Redesigning a minibinder for a Xanthomonadaceae helix-turn-helix protein

The starting design was a helical minibinder of 92 residues. It laid its second helix and the following loop against a helix-turn-helix protein from Xanthomonadaceae, with further contacts from its third and fifth helices. All structures and binding outcomes described here were computed, and none was measured.

Target sequence: MQTSFPFIAMMPPPKDAPDALISRVSSESEAVAVAMQARGFKQSWYAAHLGKSEAYISQIVNGHRRVPDWFVEPFCVLSGSNLLRQYRDWQEALAMVREQSCARRAIRQMAEQLRAVA

Starting design: MASLADEVIRRAGLSREERLTLTFAASGYWFGPIDYYESLLRRLGLSPEEARRILEEWEREAERLAGDPEAMSRYIDRQLERLAEIVRRARR

Structure prediction before any mutation:
Amino acid sequence: MQTSFPFIAMMPPPKDAPDALISRVSSESEAVAVAMQARGFKQSWYAAHLGKSEAYISQIVNGHRRVPDWFVEPFCVLSGSNLLRQYRDWQEALAMVREQSCARRAIRQMAEQLRAVA
Amino acid sequence: MASLADEVIRRAGLSREERLTLTFAASGYWFGPIDYYESLLRRLGLSPEEARRILEEWEREAERLAGDPEAMSRYIDRQLERLAEIVRRARR
Repeated sequence: MQTSFPFIAMMPPPKDAPDALISRVSSESEAVAVAMQARGFKQSWYAAHLGKSEAYISQIVNGHRRVPDWFVEPFCVLSGSNLLRQYRDWQEALAMVREQSCARRAIRQMAEQLRAVA
Repeated sequence: MASLADEVIRRAGLSREERLTLTFAASGYWFGPIDYYESLLRRLGLSPEEARRILEEWEREAERLAGDPEAMSRYIDRQLERLAEIVRRARR
């Protein structure tokens, strides 16, 4: 967490999006874009408060730059929306489920190979 | 279903972000000034009074549907279909 964002520390907590909305977002860049649009602040405002260039913010919004880990919490506070964090958490949960499914499949394949030798 | 209603609304000139903003508003998830949401609805052909009434309805229904994500999702879809019908009438 960067201590260079004192304005962010003074802001009210951002609001959680309902679960029904998270699955309607298609990417982290889209989560950023829609939160900015609904808030009505310009990309230059976010750039100034995050200590980045407008080009940096634009690259995140258009999907040319990956959303870095440090960006998530201060952006959610500035936009007033937890949507970006919620989307990332949801994507990480999906990835975890996929890993467990792959592991179970690999264990099953190994068990089948052992039976074939017996 | 959502893609058909969404396509009608897209042809009315709203960007994907603007359409998602209305989708969020239909769920009661508001974090901008009400005038902004009204302006989006007016671009679909609603009067200011009709737009305000719909936004108030959405807020009330979102409160009632809180805690039931499947009902909320179905409600949102119905509202997008409602908006698409408004667009169709305005564009005939």

On the binder's second helix, Arg16 formed a salt bridge with the target's Glu30, while Leu20 and Phe24 gathered around the target's Val34. The binder's loop residues Tyr29 and Trp30 hydrogen bonded to the backbone of the target's Lys15. From the fifth helix, Ser73 and Asp77 held the target's Arg24. Each design was made from, and compared with, the best one so far, called the template. Mutations always refer to the binder.

The first design was Arg16Lys+Tyr29Phe. Besides pairing with the target's Glu30, Arg16 had hydrogen bonded to the backbone of its Arg24. Tyr29 had lain along the target's Lys15 to Pro18 and Leu21, bonding to Lys15 and Ser81. The variant's predicted engagement with the target faded sharply, and it could not be placed reliably. Lysine keeps the charge but offers fewer hydrogen bond donors, and phenylalanine lacks the hydroxyl, so either mutation may have been responsible.

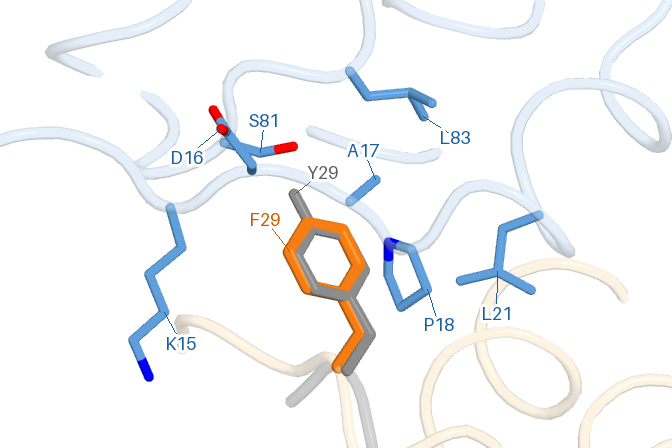
Tyr29Phe near the target's Lys15 to Pro18, Leu21 and Ser81, with the old side chain gray, the new one orange and target residues blue. Each close-up shows one of several predicted models, with close polar atoms joined by dashes; the discussion ignores those that don't recur across predictions.

Tyr36His changed a third-helix residue that had rested against the target's Gln37 and hydrogen bonded to it. The modelled interface was more stable, and this design became the template. His36 kept a bond to Gln37, added one to its backbone and touched Ala38, while the binder's Glu17 and Glu18 gained contacts with the target's Val34 and Gln37, respectively. The smaller polar ring probably let this edge of the binder settle closer.

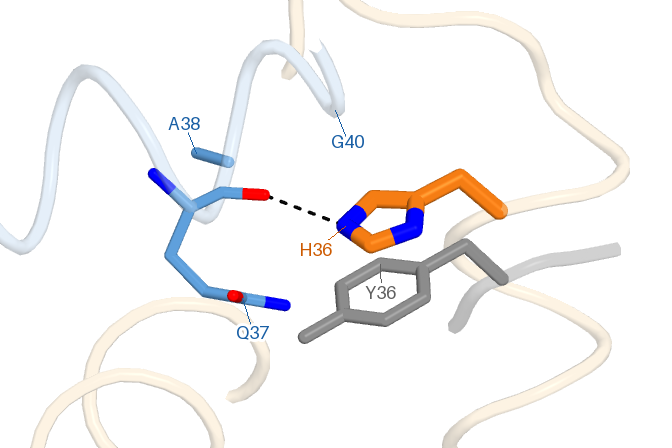
Tyr36His with the target's Gln37, Ala38 and Gly40.

Asp77Ile replaced the fifth-helix partner in the salt bridge with the target's Arg24. From what the model said, it likely diminished binding greatly. No dependable arrangement of the complex emerged. Isoleucine can neither balance an arginine's charge nor accept its hydrogen bonds, a plausible reason for the loss.

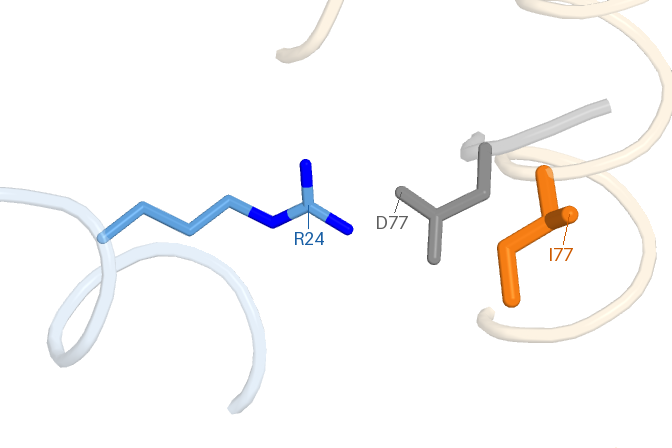
Asp77Ile with the target's Arg24.

In Glu18Leu+Leu80Val, the second helix's Glu18 had leaned on the target's Gln37, and the fifth helix's Leu80 had only grazed its Arg24. The pair was a large predicted loss for binding, and the binder's position became uncertain. Leucine may have suited the polar glutamine poorly, or the β-branched valine may have unsettled its helix, but the two effects could not be separated.

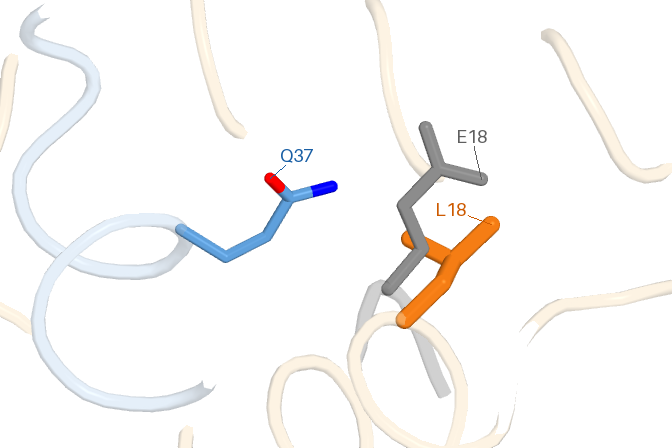
Glu18Leu with the target's Gln37.

Tyr29Trp enlarged the loop ring that had lain along the target's Lys15 to Pro18 and bonded to Lys15 and Ser81. Engagement with the target was predicted to fade. Trp29 still touched Ala17, Pro18 and Ser81 and reached Leu83, but it exchanged the original hydrogen bonds for one to the backbone of Asp16. Tyrosine's shape and hydroxyl seemed better suited to linking these separate target loops.

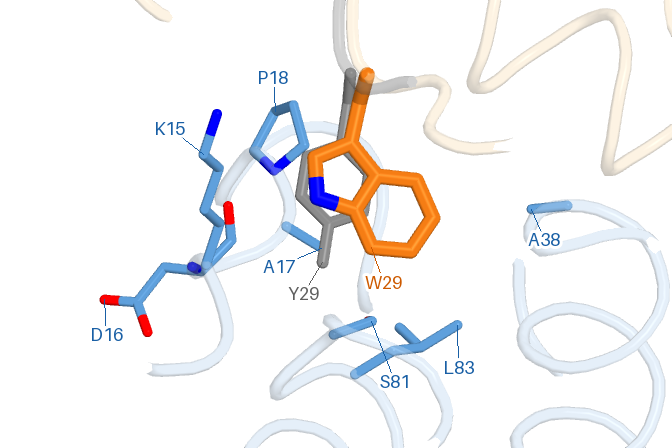
Tyr29Trp with the target's Lys15 to Pro18, Ala38, Ser81 and Leu83.

Ser73Trp altered a fifth-helix residue that had hydrogen bonded to the target's Arg24. The computed interface was far less stable. Trp73 gave up that bonding and rested on the target's Ala20, while the binder's Glu17 came close to the like-charged Glu30 of the target. The bulky indole may have pushed the binder into a poorer seat.

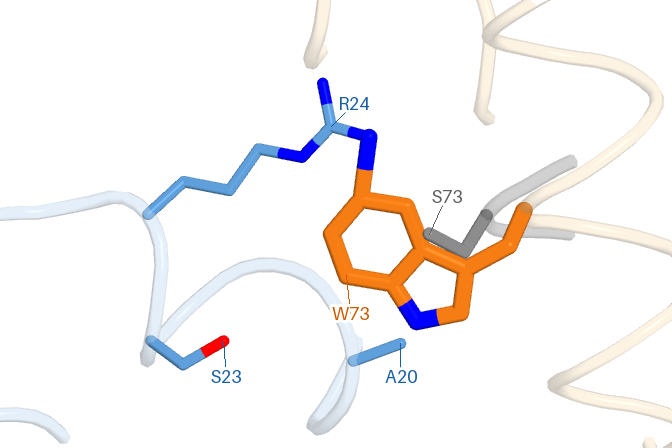
Ser73Trp with the target's Ala20, Ser23 and Arg24.

The next design was Leu20Glu+Pro33Arg. Leu20 had sat against the target's Glu30 and Val34, whereas Pro33, in the loop, had merely brushed its Arg39. By the model's account, the pair likely diminished binding severely, leaving no trustworthy placement. Each mutation put a charge near a like charge on the target, and the first also removed a hydrophobic partner for Val34, so both were suspects.

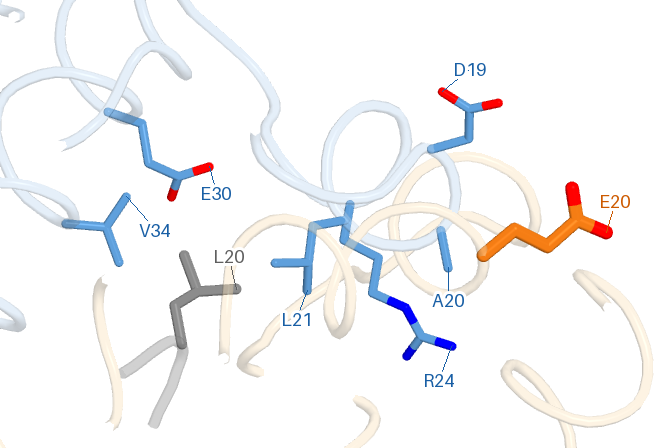
Leu20Glu, laid onto the template's pose, with the target's Leu21, Arg24, Glu30 and Val34.

Phe24Trp enlarged the second-helix ring that had nestled among the target's Leu21, Val34 and Leu83. It was a large loss for predicted binding. Trp24 kept those neighbors and added Ala35 and Ala38, but the binder's Phe31 lost its contact with Ala35 and His36 lost its contact with Ala38. The larger ring probably crowded a pocket that phenylalanine already filled, so touching more residues did not mean fitting better.

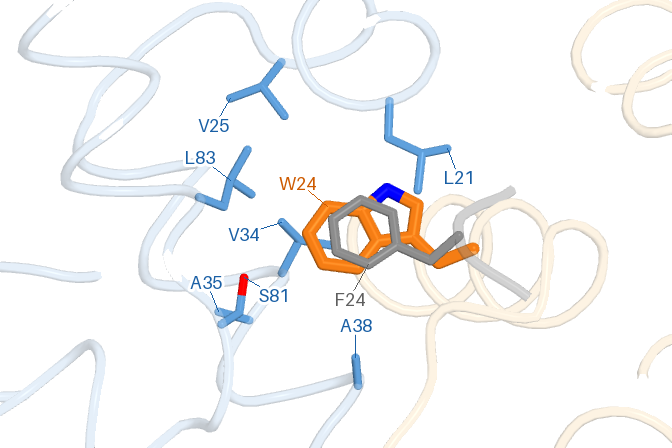
Phe24Trp with the target's Leu21, Val25, Val34, Ala35, Ala38 and Leu83.

Glu17Trp changed a second-helix residue that had stretched across the target's Ala33, Val34 and Gln37. This variant's engagement was expected to weaken. Trp17 touched only Ala33, and the binder's Phe31 lost a backbone hydrogen bond to the target's Arg39. A flexible side chain apparently followed this helix surface better than a rigid ring did.

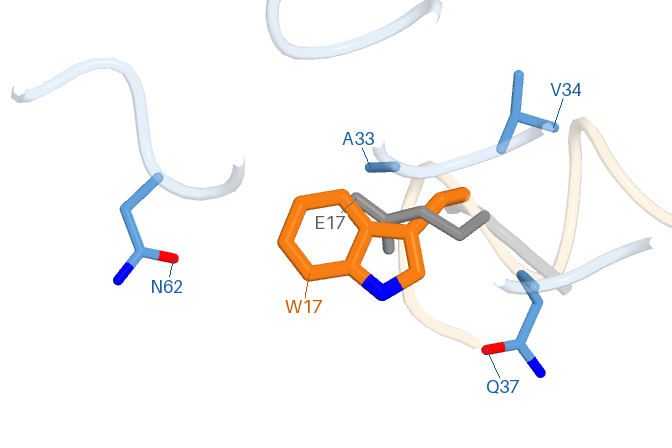
Glu17Trp with the target's Ala33, Val34, Gln37 and Asn62.

Ile34Val+Ser73Leu combined a third-helix position that had no lasting target contact with the serine that had bonded to the target's Arg24. The modelled interface was more stable, and both mutations joined His36 in the template. Val34 of the binder stayed out of contact, and Leu73 traded the hydrogen bonds for contact with the target's Ala20. The binder's Phe24, Phe31 and Ile76 newly reached the target's Val25, Gly80 and Leu21, respectively, although Ser27 and Tyr29 drew back from Leu21. Leucine may have covered Ala20 without tryptophan's crowding, but an indirect benefit from the valine could not be excluded.

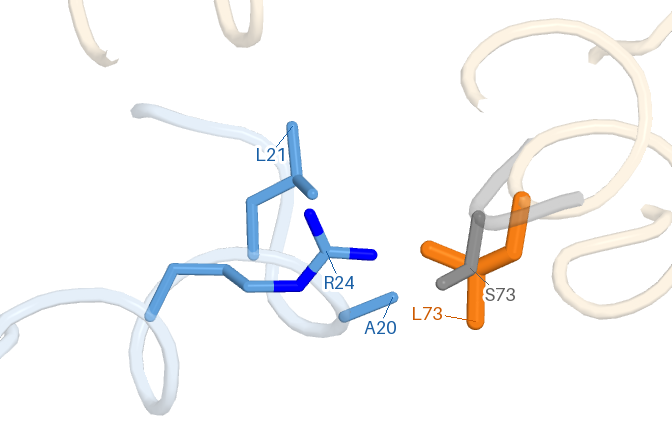
Ser73Leu with the target's Ala20, Leu21 and Arg24.

Leu40Tyr changed a third-helix residue that had made no consistent contact with the target. The model suggested that it greatly diminished binding, and gave no reliable complex. Target contacts did not explain this result, though the larger ring might have disturbed the binder's own packing.

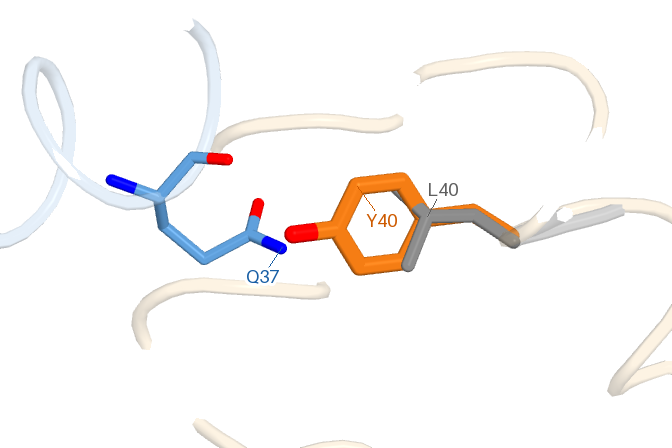
Leu40Tyr, laid onto the template's pose, with the target's Gln37.

Pro69Ser replaced a proline near the start of the fifth helix that had only skimmed the target's Ala20. It was a predicted loss for binding. Ser69 touched Ala20 just as lightly, so the contacts offered no explanation. Proline's rigidity may have helped set the start of the helix.

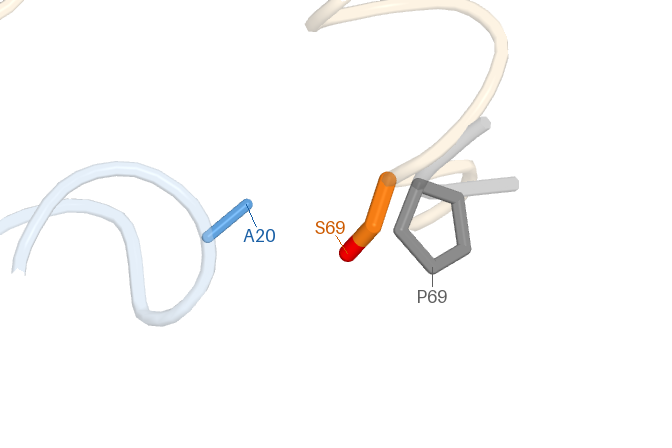
Pro69Ser with the target's Ala20.

Ser27Thr added a methyl group at the end of the second helix, where serine had made faint contact with the target's Pro18 and Leu21. Computed engagement with the target fell steeply, and the binder found no well-defined position. There may have been little spare room here, or the branched side chain may have strained the turn into the loop.

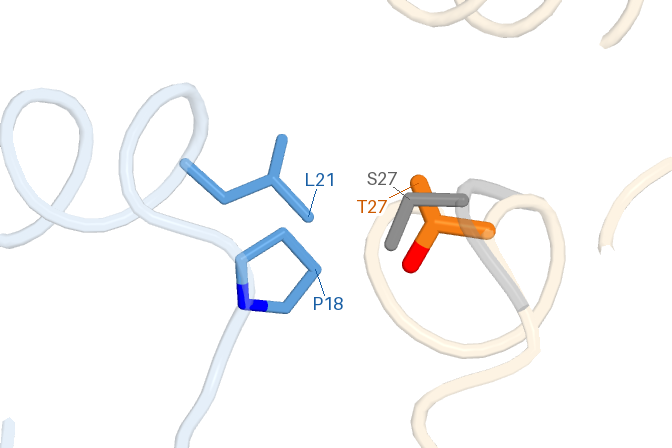
Ser27Thr with the target's Pro18 and Leu21.

Ser27Met+Asp77Glu lengthened that same serine along with Asp77, which in this template only brushed the target's Arg24. The predicted interface was far less stable, and its geometry was unresolved. The result was consistent with limited space at position 27, but the longer acid at position 77 could also have contributed.

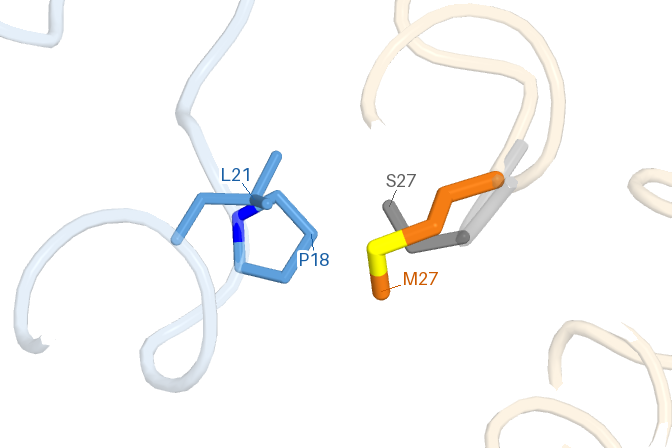
Ser27Met with the target's Pro18 and Leu21.

Phe31Leu shrank a loop residue that had touched the target's Lys15, Ala38, Gly80 and Ser81 and bonded through its backbone to Arg39. From what the model said, it likely enhanced binding, and it was added to the template. Leu31 kept Ala38, Ser81 and the backbone bond while letting go of Lys15 and Gly80. The binder's Phe24 gained contact with the target's Pro18, though His36 lay less closely against Gln37. A compact, branched hydrophobic side chain plausibly seated the loop better.

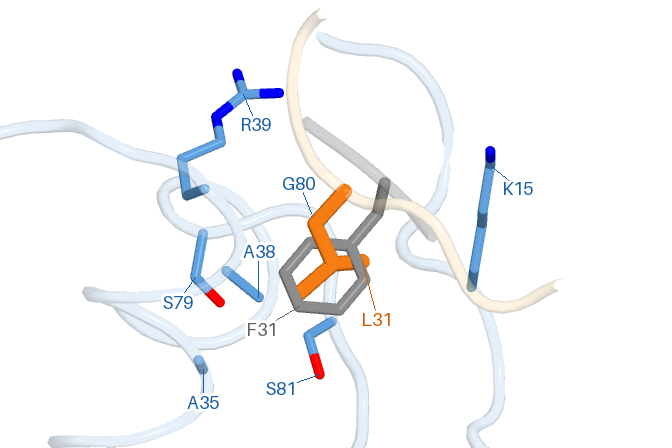
Phe31Leu with the target's Lys15, Ala38, Arg39, Gly80 and Ser81.

In Leu20Tyr+Tyr29Met, the leucine had contacted the target's Arg24, Glu30 and Val34, and the tyrosine had linked its Lys15 to Pro18 stretch with Ser81. The combination was a large loss for modelled binding, and no credible placement was found. Tyrosine may have been too bulky at position 20, and methionine lacked both the ring and the hydroxyl at position 29. Either could have sufficed.

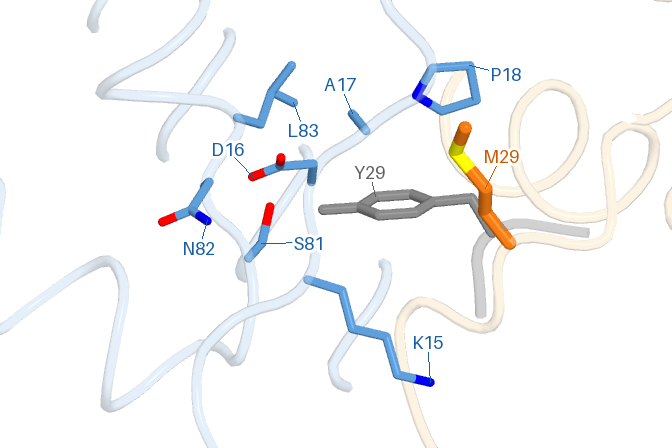
Tyr29Met, laid onto the template's pose, with the target's Lys15 to Pro18 and Ser81 to Leu83.

Trp30Gln+Leu31Met changed adjacent loop residues. Trp30 had bonded through its backbone to the target's Lys15, while Leu31 had touched Ala38 and Ser81 and bonded to Arg39. The variant's predicted engagement faded markedly. Gln30 made no sustained contact, and Met31 touched Lys15 and Ala38 but lost Ser81 and Arg39. Since the lost hydrogen bonds came from the binder's backbone, the loop had probably shifted, though neither mutation could be singled out.

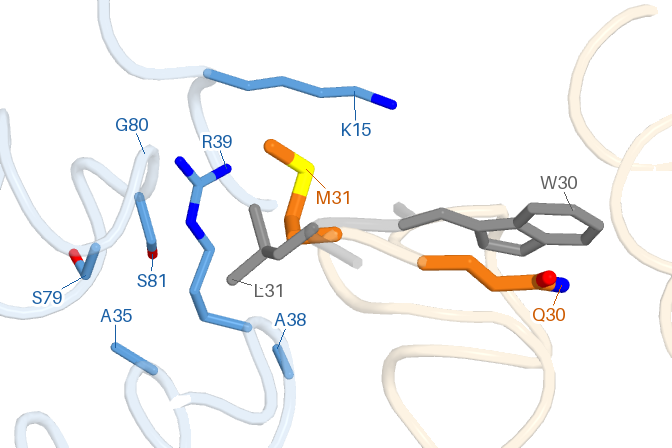
Trp30Gln+Leu31Met with the target's Lys15, Ala38, Arg39 and Ser81.

The best design overall was therefore Phe31Leu+Ile34Val+Tyr36His+Ser73Leu. Its interface was modelled with confidence, and its predicted binding was far better than that of the starting design.

Final design: MASLADEVIRRAGLSREERLTLTFAASGYWLGPVDHYESLLRRLGLSPEEARRILEEWEREAERLAGDPEAMLRYIDRQLERLAEIVRRARR

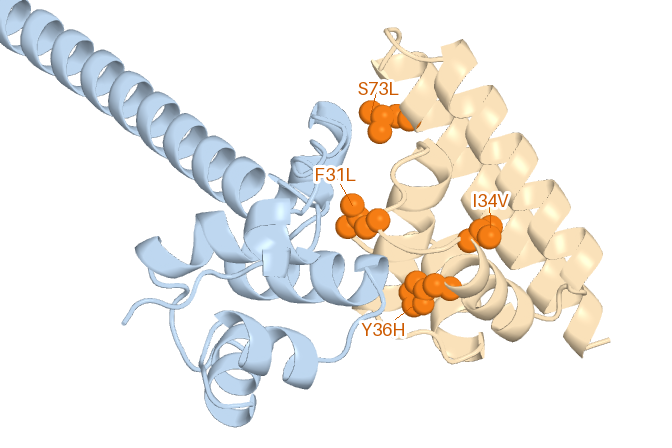
The whole final complex, with the target pale blue, the binder pale orange and the side chains that differ from the start as orange spheres.

For this target, the predictions favored a hydrophobic center of moderate bulk. The binder's Phe24 fitted among the target's Leu21, Val25, Val34 and Leu83, flanked by Leu20 against Val34 and Leu31 against Ala38. Leucine at position 73, tested only alongside Ile34Val, covered the target's Ala20. Polar anchors surrounded this center: Tyr29 linked the target's Lys15 and Ser81, His36 bonded to its Gln37, and Arg16 and Asp77 formed salt bridges with its Glu30 and Arg24, respectively. The binder's loop also needed a shape that let its backbone meet the target's Lys15, Ala38 and Arg39.

The predictions disfavored tryptophan at binder positions 17, 24, 29 and 73, a hydrophobic replacement for Asp77, and enlargement of Ser27. They also favored keeping Leu40 and Pro69, despite how little these touched the target. In general, they preferred side chains that fitted the available space and preserved the polar anchors over side chains that simply offered more surface.